The target is a nucleotidyltransferase family protein from Clostridia.

Target sequence: MDRQEILNRLMAFPYDRDEYWVITGSAMVMYGIKEHAGDIDLGCSVKMADLLESDGYLYGRTKDGNRWFKVGESIEIFESWLYGSTIKMEGFRVISLNGLIEMKEKIGREKDFKDIALIKSFLKVKEELYSGDLPQTR

Starting nanobody, numbered sequentially rather than by an antibody scheme: EVQLVESGGGLVQPGGSLTLSCAASGSTISDYILAWYRQAPGKKRELVAGINDEDLTKYMDSVKGRFTISRDNAKNSVYLQMNSLRAEDTAVYYCAALRSRIFGKNYWGQGTLVTVSS

A model of the two together, with the target as the first chain:
């Protein structure tokens, strides 16, 4: 899925946008750091996790006791899974890049360390653009 | 690693009953979501019933009241009791042990054939 496919699926997703946020590889696609993600991964509030359970979605438990839900073929949702803050993109919440780095460090797969390097490179380019631009307030 | 082996399929008349069993080996499945899927020829694989580690269950609408999923963690096994069988229940039935794609992988059995025919 590219960025537009993710956005189209989230626009059709019938839950309150303020109660969930895009994480992991899906967040990297939203930032434009990757071109494709295989799936959509979301964090959600306890309120939304309760709604998902009430709507009949099965869940497992993570080691922290939080729920995770399999929603259709392409969406997985993780109760309360957030590091750092969120930002808004196209009306959807997305984990901050610093939060995403921390999340991938905690997951700790070899591909996650490769992803961290991509995120850090993206942040360095972004920092250079802003620091070179304006004498005005930031 | 988890290996799943289904058994209990066969030929049955409409209105009859079967119990499907799925035995897991290699690792304990007690903290997985356990599910039965089915696939009829030329159709997509569909979820029939699921049970989580807290014994919360989900059933497809067409099998509610007729099928019961259960598990026995001591035997590392999951079961599907199928009652009031209909011709449209004819399919290959698959056992699955499910985790999130981030923290683990899913395991599938080889399938067991259920044929409901007069």
């Amino acid at each position: 899925m590219d960025r537009q496919e993710i956005l189209n699926r989230l626009m059709a997703f019938p839950y309150d946008r303020d109660e969930y946020w895009v994480i992991t590889g899906s967040a990297m696609v939203m930032y434009g750091i990757k071109e494709h993600a295989g799936d959509i991964d979301l964090g959600c509030s306890v309120k939304m996790a309760d709604l998902l359970e009430s709507d009949g979605y099965l869940y497992g438990r993570t080691k922290d006791g939080n729920r995770w839900f399999k929603v259709g073929e392409s969406i997985e949702i993780f109760e309360s899974w957030l590091y750092g803050s969120t930002i808004k993109m196209e009306g959807f919440r997305v984990i901050s890049l610093n939060g995403l780095i921390e999340m991938k460090e905690k997951i700790g797969r070899e591909k996650d360390f490769k992803d961290i390097a991509l995120i850090k490179s993206f942040l360095k380019v972004k920092e250079e653009l802003y620091s070179g631009d304006l004498p005005q307030t930031r | 690693e988890v290996q799943l082996v289904e058994s209990g399929g066969g030929l049955v008349q409409p209105g009859g009953s079967l119990t499907l069993s799925c035995a897991a080996s290699g690792s304990t499945i007690s903290d997985y979501i356990l599910a039965w899927y089915r696939q009829a020829p030329g159709k997509k694989r569909e979820l029939v019933a699921g049970i989580n580690d807290e014994d919360l269950t989900k059933y497809m609408d067409s099998v509610k009241g007729r099928f019961t999923i259960s598990r026995d963690n001591a035997k590392n096994s999951v079961y599907l009791q199928m009652n009031s069988l209909r011709a449209e229940d004819t399919a290959v039935y698959y056992c699955a042990a499910l985790r999130s794609r981030i923290f683990g992988k899913n395991y599938w059995g080889q399938g067991t054939l259920v044929t409901v025919s007069s």

Every structure and binding outcome described here comes from computation, not from measurement.

## Mutant 1: R101H

R101H, in the nanobody's CDR3, gives a better predicted binder. Arginine forms salt bridges with the target's acidic D39, D41 and E76. Histidine gives these up but packs against all three, hydrogen bonds to D41 and keeps the backbone hydrogen bond to E76. Binder L98 also gains contact with target K70. Fit may matter more here than charge. This mutant becomes the parent, the design on which further substitutions are made.

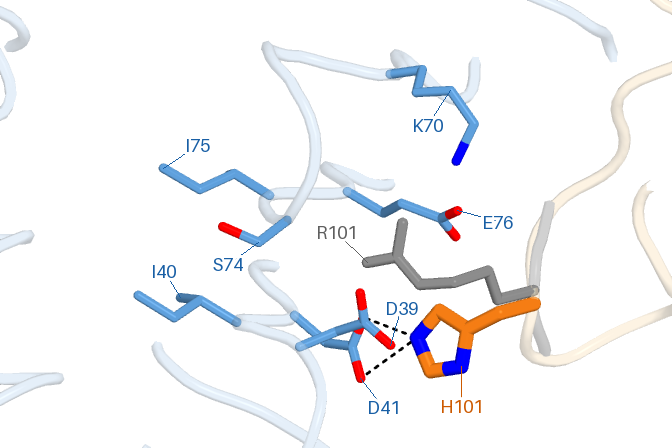
R101H beside target D39, D41 and E76, with the old side chain gray, the new one orange and target residues blue. In every panel, a dashed line is a polar contact in that particular model; the discussion ignores those that don't recur across predictions.

## Mutant 2: I33L, K58S, F103L

Together, I33L, K58S and F103L rank far worse than the parent. In CDR1, L33 keeps target L58 and W68 but loses Y59 and G60. In CDR3, L103 loses the phenylalanine's packing against target F78 and W81. These losses probably outweigh the new hydrogen bond from S58, in CDR2, to the backbone of target G56.

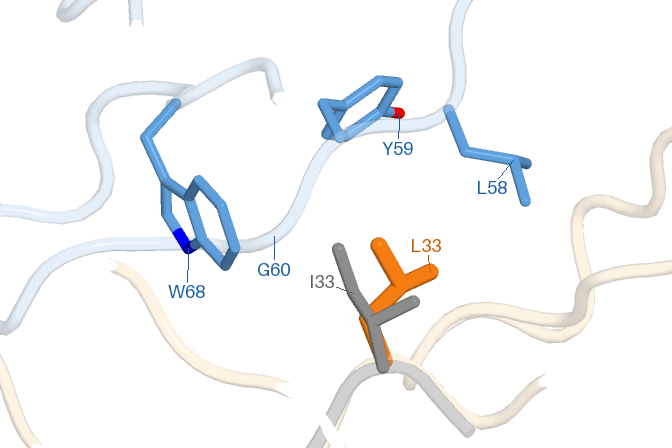
I33L with target L58, Y59, G60 and W68.

## Mutant 3: G50A

G50A, in CDR2, leaves predicted binding about the same and is not kept. Like glycine, alanine only grazes target L58, so a methyl group seems too small to matter. Nearby contacts shift without net benefit: binder N52 now meets target L58, while binder L56 and K58 let go of it.

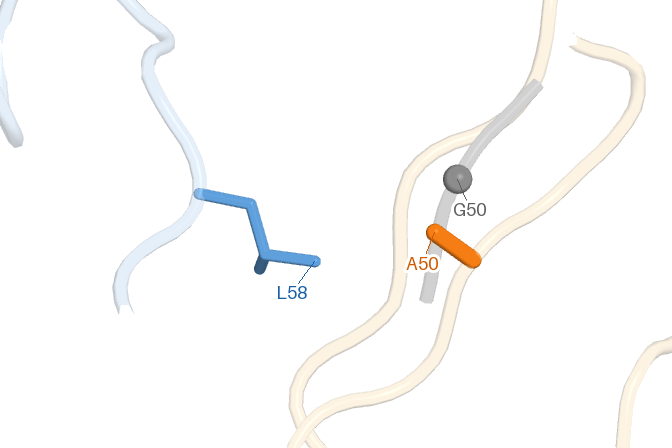
G50A next to target L58.

## Mutant 4: E54W

The CDR2 substitution E54W is expected to hurt binding. Glutamate hydrogen bonds to target Y59 and forms a salt bridge with R61. Tryptophan lies against target Y59, G60 and R61, but this packing apparently does not repay the lost polar contacts and the cost of fitting a large ring.

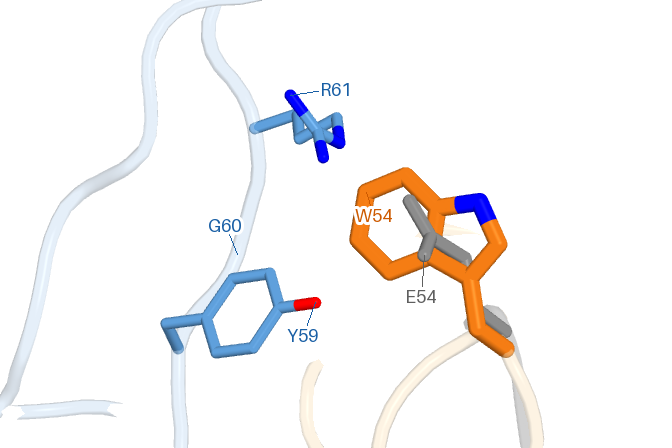
E54W alongside target Y59, G60 and R61.

## Mutant 5: E54Y, L98F, F103V

Combining E54Y, L98F and F103V makes a far poorer predicted binder. In the parent, these positions engage target Y59 and R61, K70, and F78 and W81, respectively. The mutant cannot be placed reliably on the target, so contacts cannot tell us which substitution is responsible.

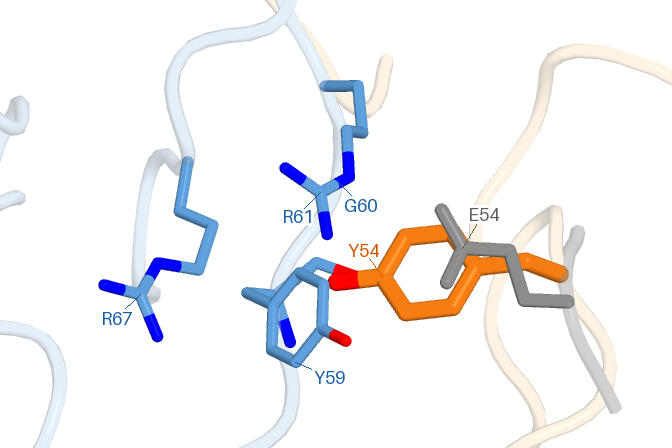
E54Y laid onto the parent's pose, near target Y59, G60 and R61.

## Mutant 6: E54W, L98D, R99M

With E54W, L98D and R99M, the nanobody underperforms in silico. W54 packs only against target R61, losing the salt bridge and the hydrogen bond to Y59. D98 merely brushes target K70, despite their opposite charges, and M99 stays as peripheral as the arginine was. A new hydrogen bond from binder N106 to target K70 does not appear to compensate.

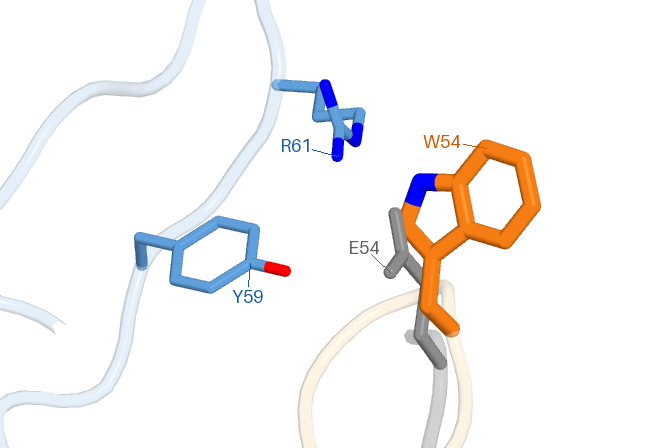
E54W with target Y59 and R61.

## Mutant 7: H101S

H101S ranks worse. Serine hydrogen bonds to target D39 and E76 and retains the backbone bond, but loses histidine's packing and its bond to D41. Binder S100 also loses a hydrogen bond to target E76. Polarity alone seems insufficient for this acidic patch.

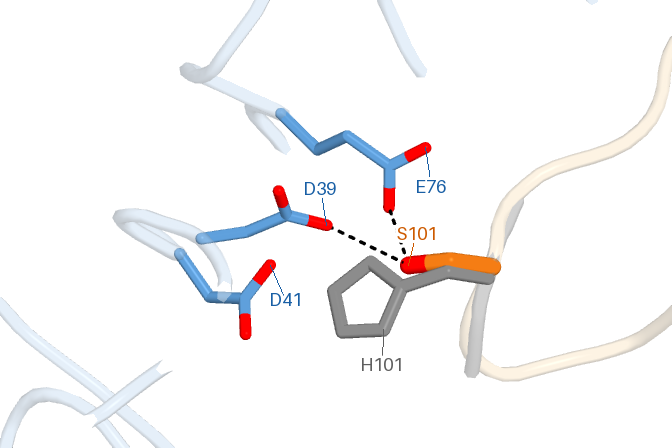
H101S among target D39, D41 and E76.

## Mutant 8: I33V, G50W, L56V

The mutant carrying I33V, G50W and L56V outperforms the parent in silico and replaces it. Where glycine hardly reached the target, W50 spreads across Y57, L58 and Y59. The smaller valines cover less: V33 keeps only target L58, and V56 only Y59. Binder E54 also loses its hydrogen bond to Y59. The indole's broad face plausibly supplies the gain, with the valines making room, although no substitution is tested alone.

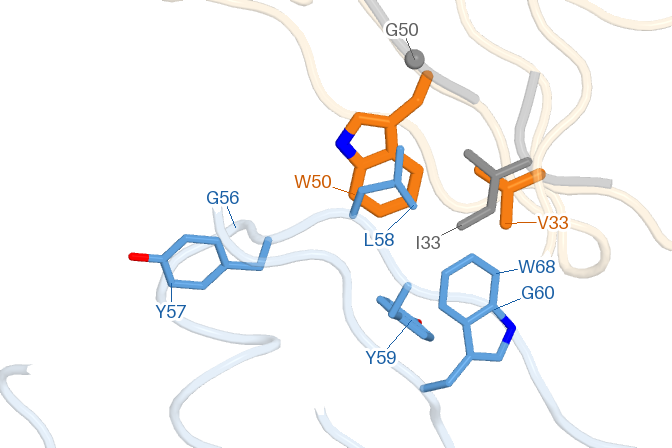
I33V and G50W with target Y57, L58, Y59 and W68.

## Mutant 9: W50G, R99Q, F103V

W50G, R99Q and F103V are jointly expected to hurt. Glycine gives up the packing along target Y57 to Y59, and V103 no longer reaches target T62, F78 or W81. Binder position 99 stays marginal. Losing the two aromatic side chains is the likely cause, though their shares cannot be separated.

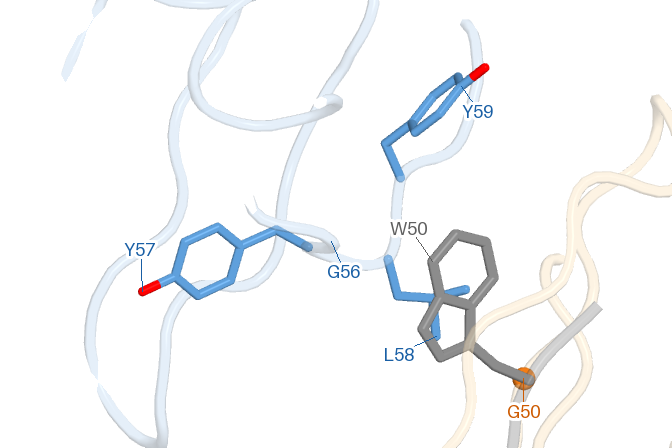
W50G beside target Y57, L58 and Y59.

## Mutant 10: W50V, R99E, H101K

A far poorer predicted binder results from W50V, R99E and H101K. No dependable binding geometry emerges, so any explanation is tentative. Valine has much less surface to offer than tryptophan, E99 could be repelled by target E76, and flexible lysine may not reproduce histidine's fit.

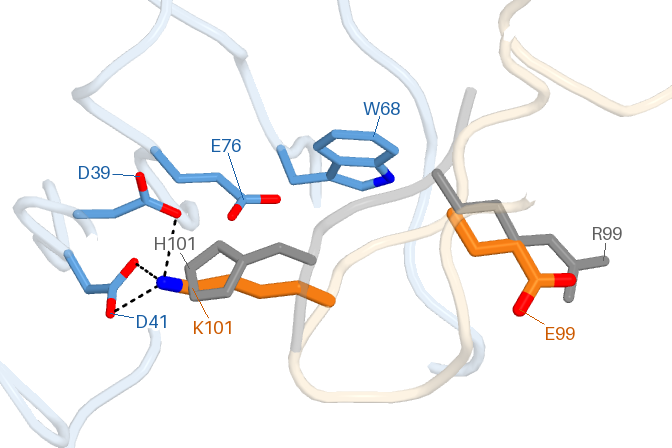
H101K and R99E with target D39, D41, W68 and E76.

## Mutant 11: D53W, H101N, I102K

The set D53W, H101N and I102K ranks far worse, and its placement on the target is uncertain. The parent's I102 rests against target F78, W81 and I107, a hydrophobic surface likely to disfavor a charged lysine. Removing the histidine ring or adding bulk near target R61 could also contribute.

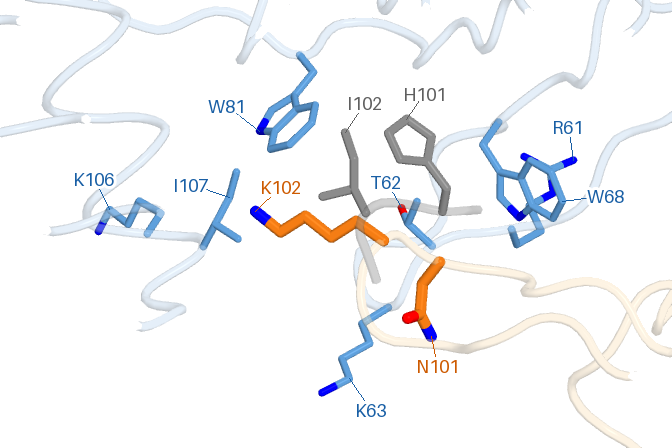
I102K and H101N laid onto the parent's pose, with target W68, W81, K106 and I107.

## Mutant 12: W50G, S100P, H101R

Introducing W50G, S100P and H101R yields a mutant that underperforms in silico. Proline preserves serine's contacts with target W68 and F78, but the W50 packing disappears. Arginine holds only target E76, without its original salt bridges. Binder I102 also loses target I107, and binder F103 loses F78, suggesting that CDR3 sits less snugly.

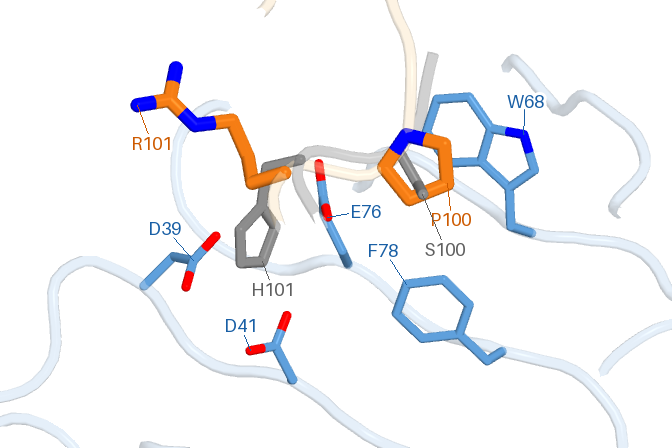
H101R and S100P near target D39, D41, W68, E76 and F78.

## Mutant 13: V56N

V56N ranks level with the parent, which stays in place. Asparagine keeps the packing against target Y59 and adds a hydrogen bond to it. The cost of stripping water from the amide may cancel what that bond provides.

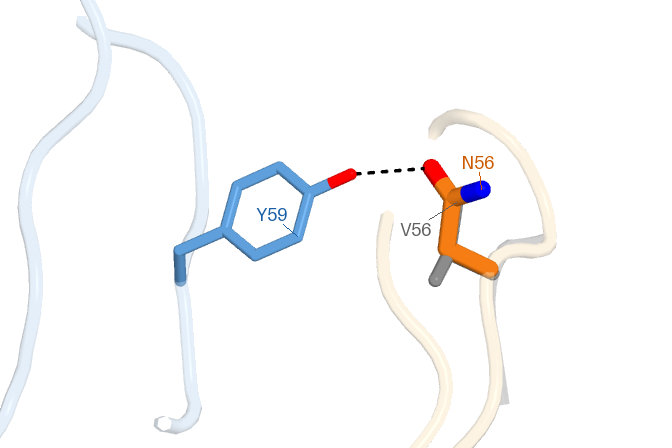
V56N next to target Y59.

## Mutant 14: I102V

I102V is expected to make little difference and is not carried forward. Valine reaches the same target residues, F78, W81 and I107, so a slightly shorter hydrophobic side chain appears sufficient.

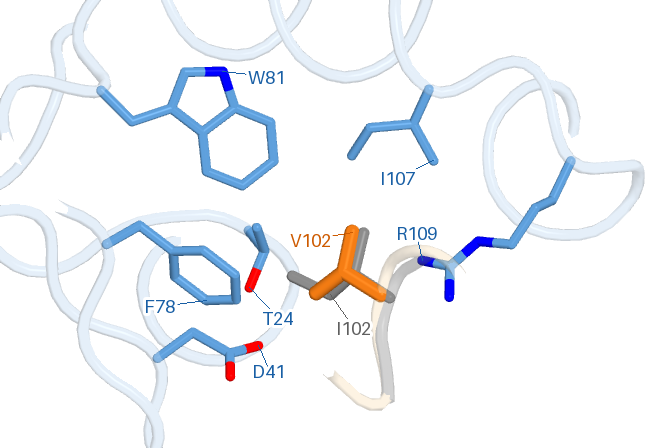
I102V with target F78, W81 and I107.

## Mutant 15: T28S, E54G, R99Y

Together, T28S, E54G and R99Y are expected to help, and this mutant becomes the parent. Whereas arginine only skimmed the target, Y99 packs against W68 and makes a backbone hydrogen bond to K70. Binder V33 also gains target W68. G54 gives up the salt bridge to target R61, and binder position 28 makes no lasting contact before or after. Tyrosine is the most plausible contributor, but its effect is not isolated.

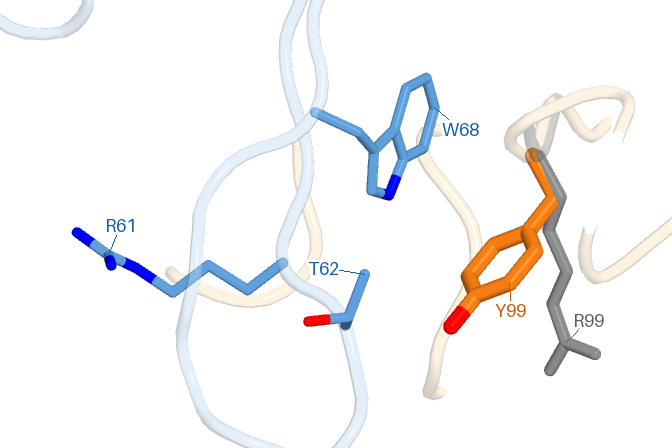
R99Y near target R61, T62 and W68.

## Mutant 16: V33W

V33W produces a far poorer predicted binder. Tryptophan keeps target L58, adds Y59, G60 and K70, and hydrogen bonds to the Y59 backbone, but it loses W68. Binder K58 also loses target G56, and binder F103 loses T62. The bulky ring may win local contacts by displacing the rest of the interface.

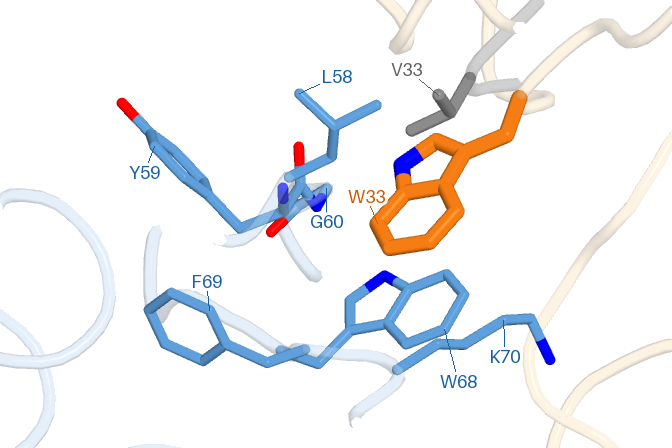
V33W among target L58, Y59, G60, W68 and K70.

## What the predictions favor

The best design is mutant 15, which ranks far better than the start and has a confidently predicted interface. It carries T28S, I33V, G50W, E54G, L56V, R99Y and R101H.

Final sequence: EVQLVESGGGLVQPGGSLTLSCAASGSSISDYVLAWYRQAPGKKRELVAWINDGDVTKYMDSVKGRFTISRDNAKNSVYLQMNSLRAEDTAVYYCAALYSHIFGKNYWGQGTLVTVSS

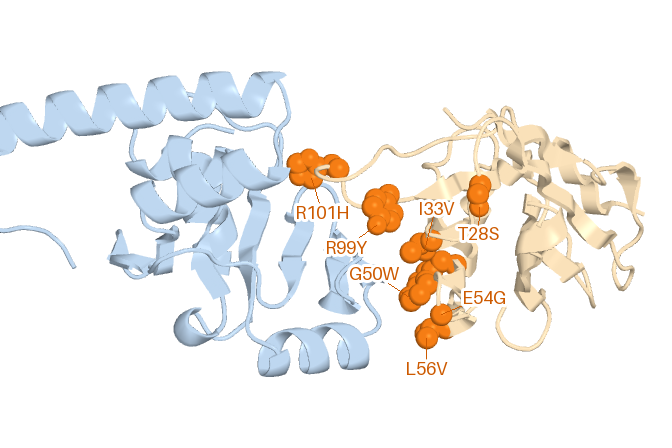
The whole final complex, with the target pale blue, the binder pale orange and side chains that differ from the start as orange spheres.

Along target Y57 to Y59, the predictions favor a broad aromatic side chain at binder position 50 and a compact aliphatic one at 33, while binder N52 hydrogen bonds to the Y59 backbone. Position 56 accepts valine or asparagine. The salt bridge from position 54 is dispensable, at least in the final combination.

In CDR3, histidine at 101 suits the target's acidic patch better than arginine or serine. The best design covers target W68 with Y99 and S100, and covers target F78 and W81 with F103 and a branched hydrophobic residue at 102.

The predictions argue most directly against tryptophan at 33 or 54 and serine at 101. Shrinking W50 or F103 and placing lysine at 102 also look unfavorable, although that evidence comes only from combined substitutions.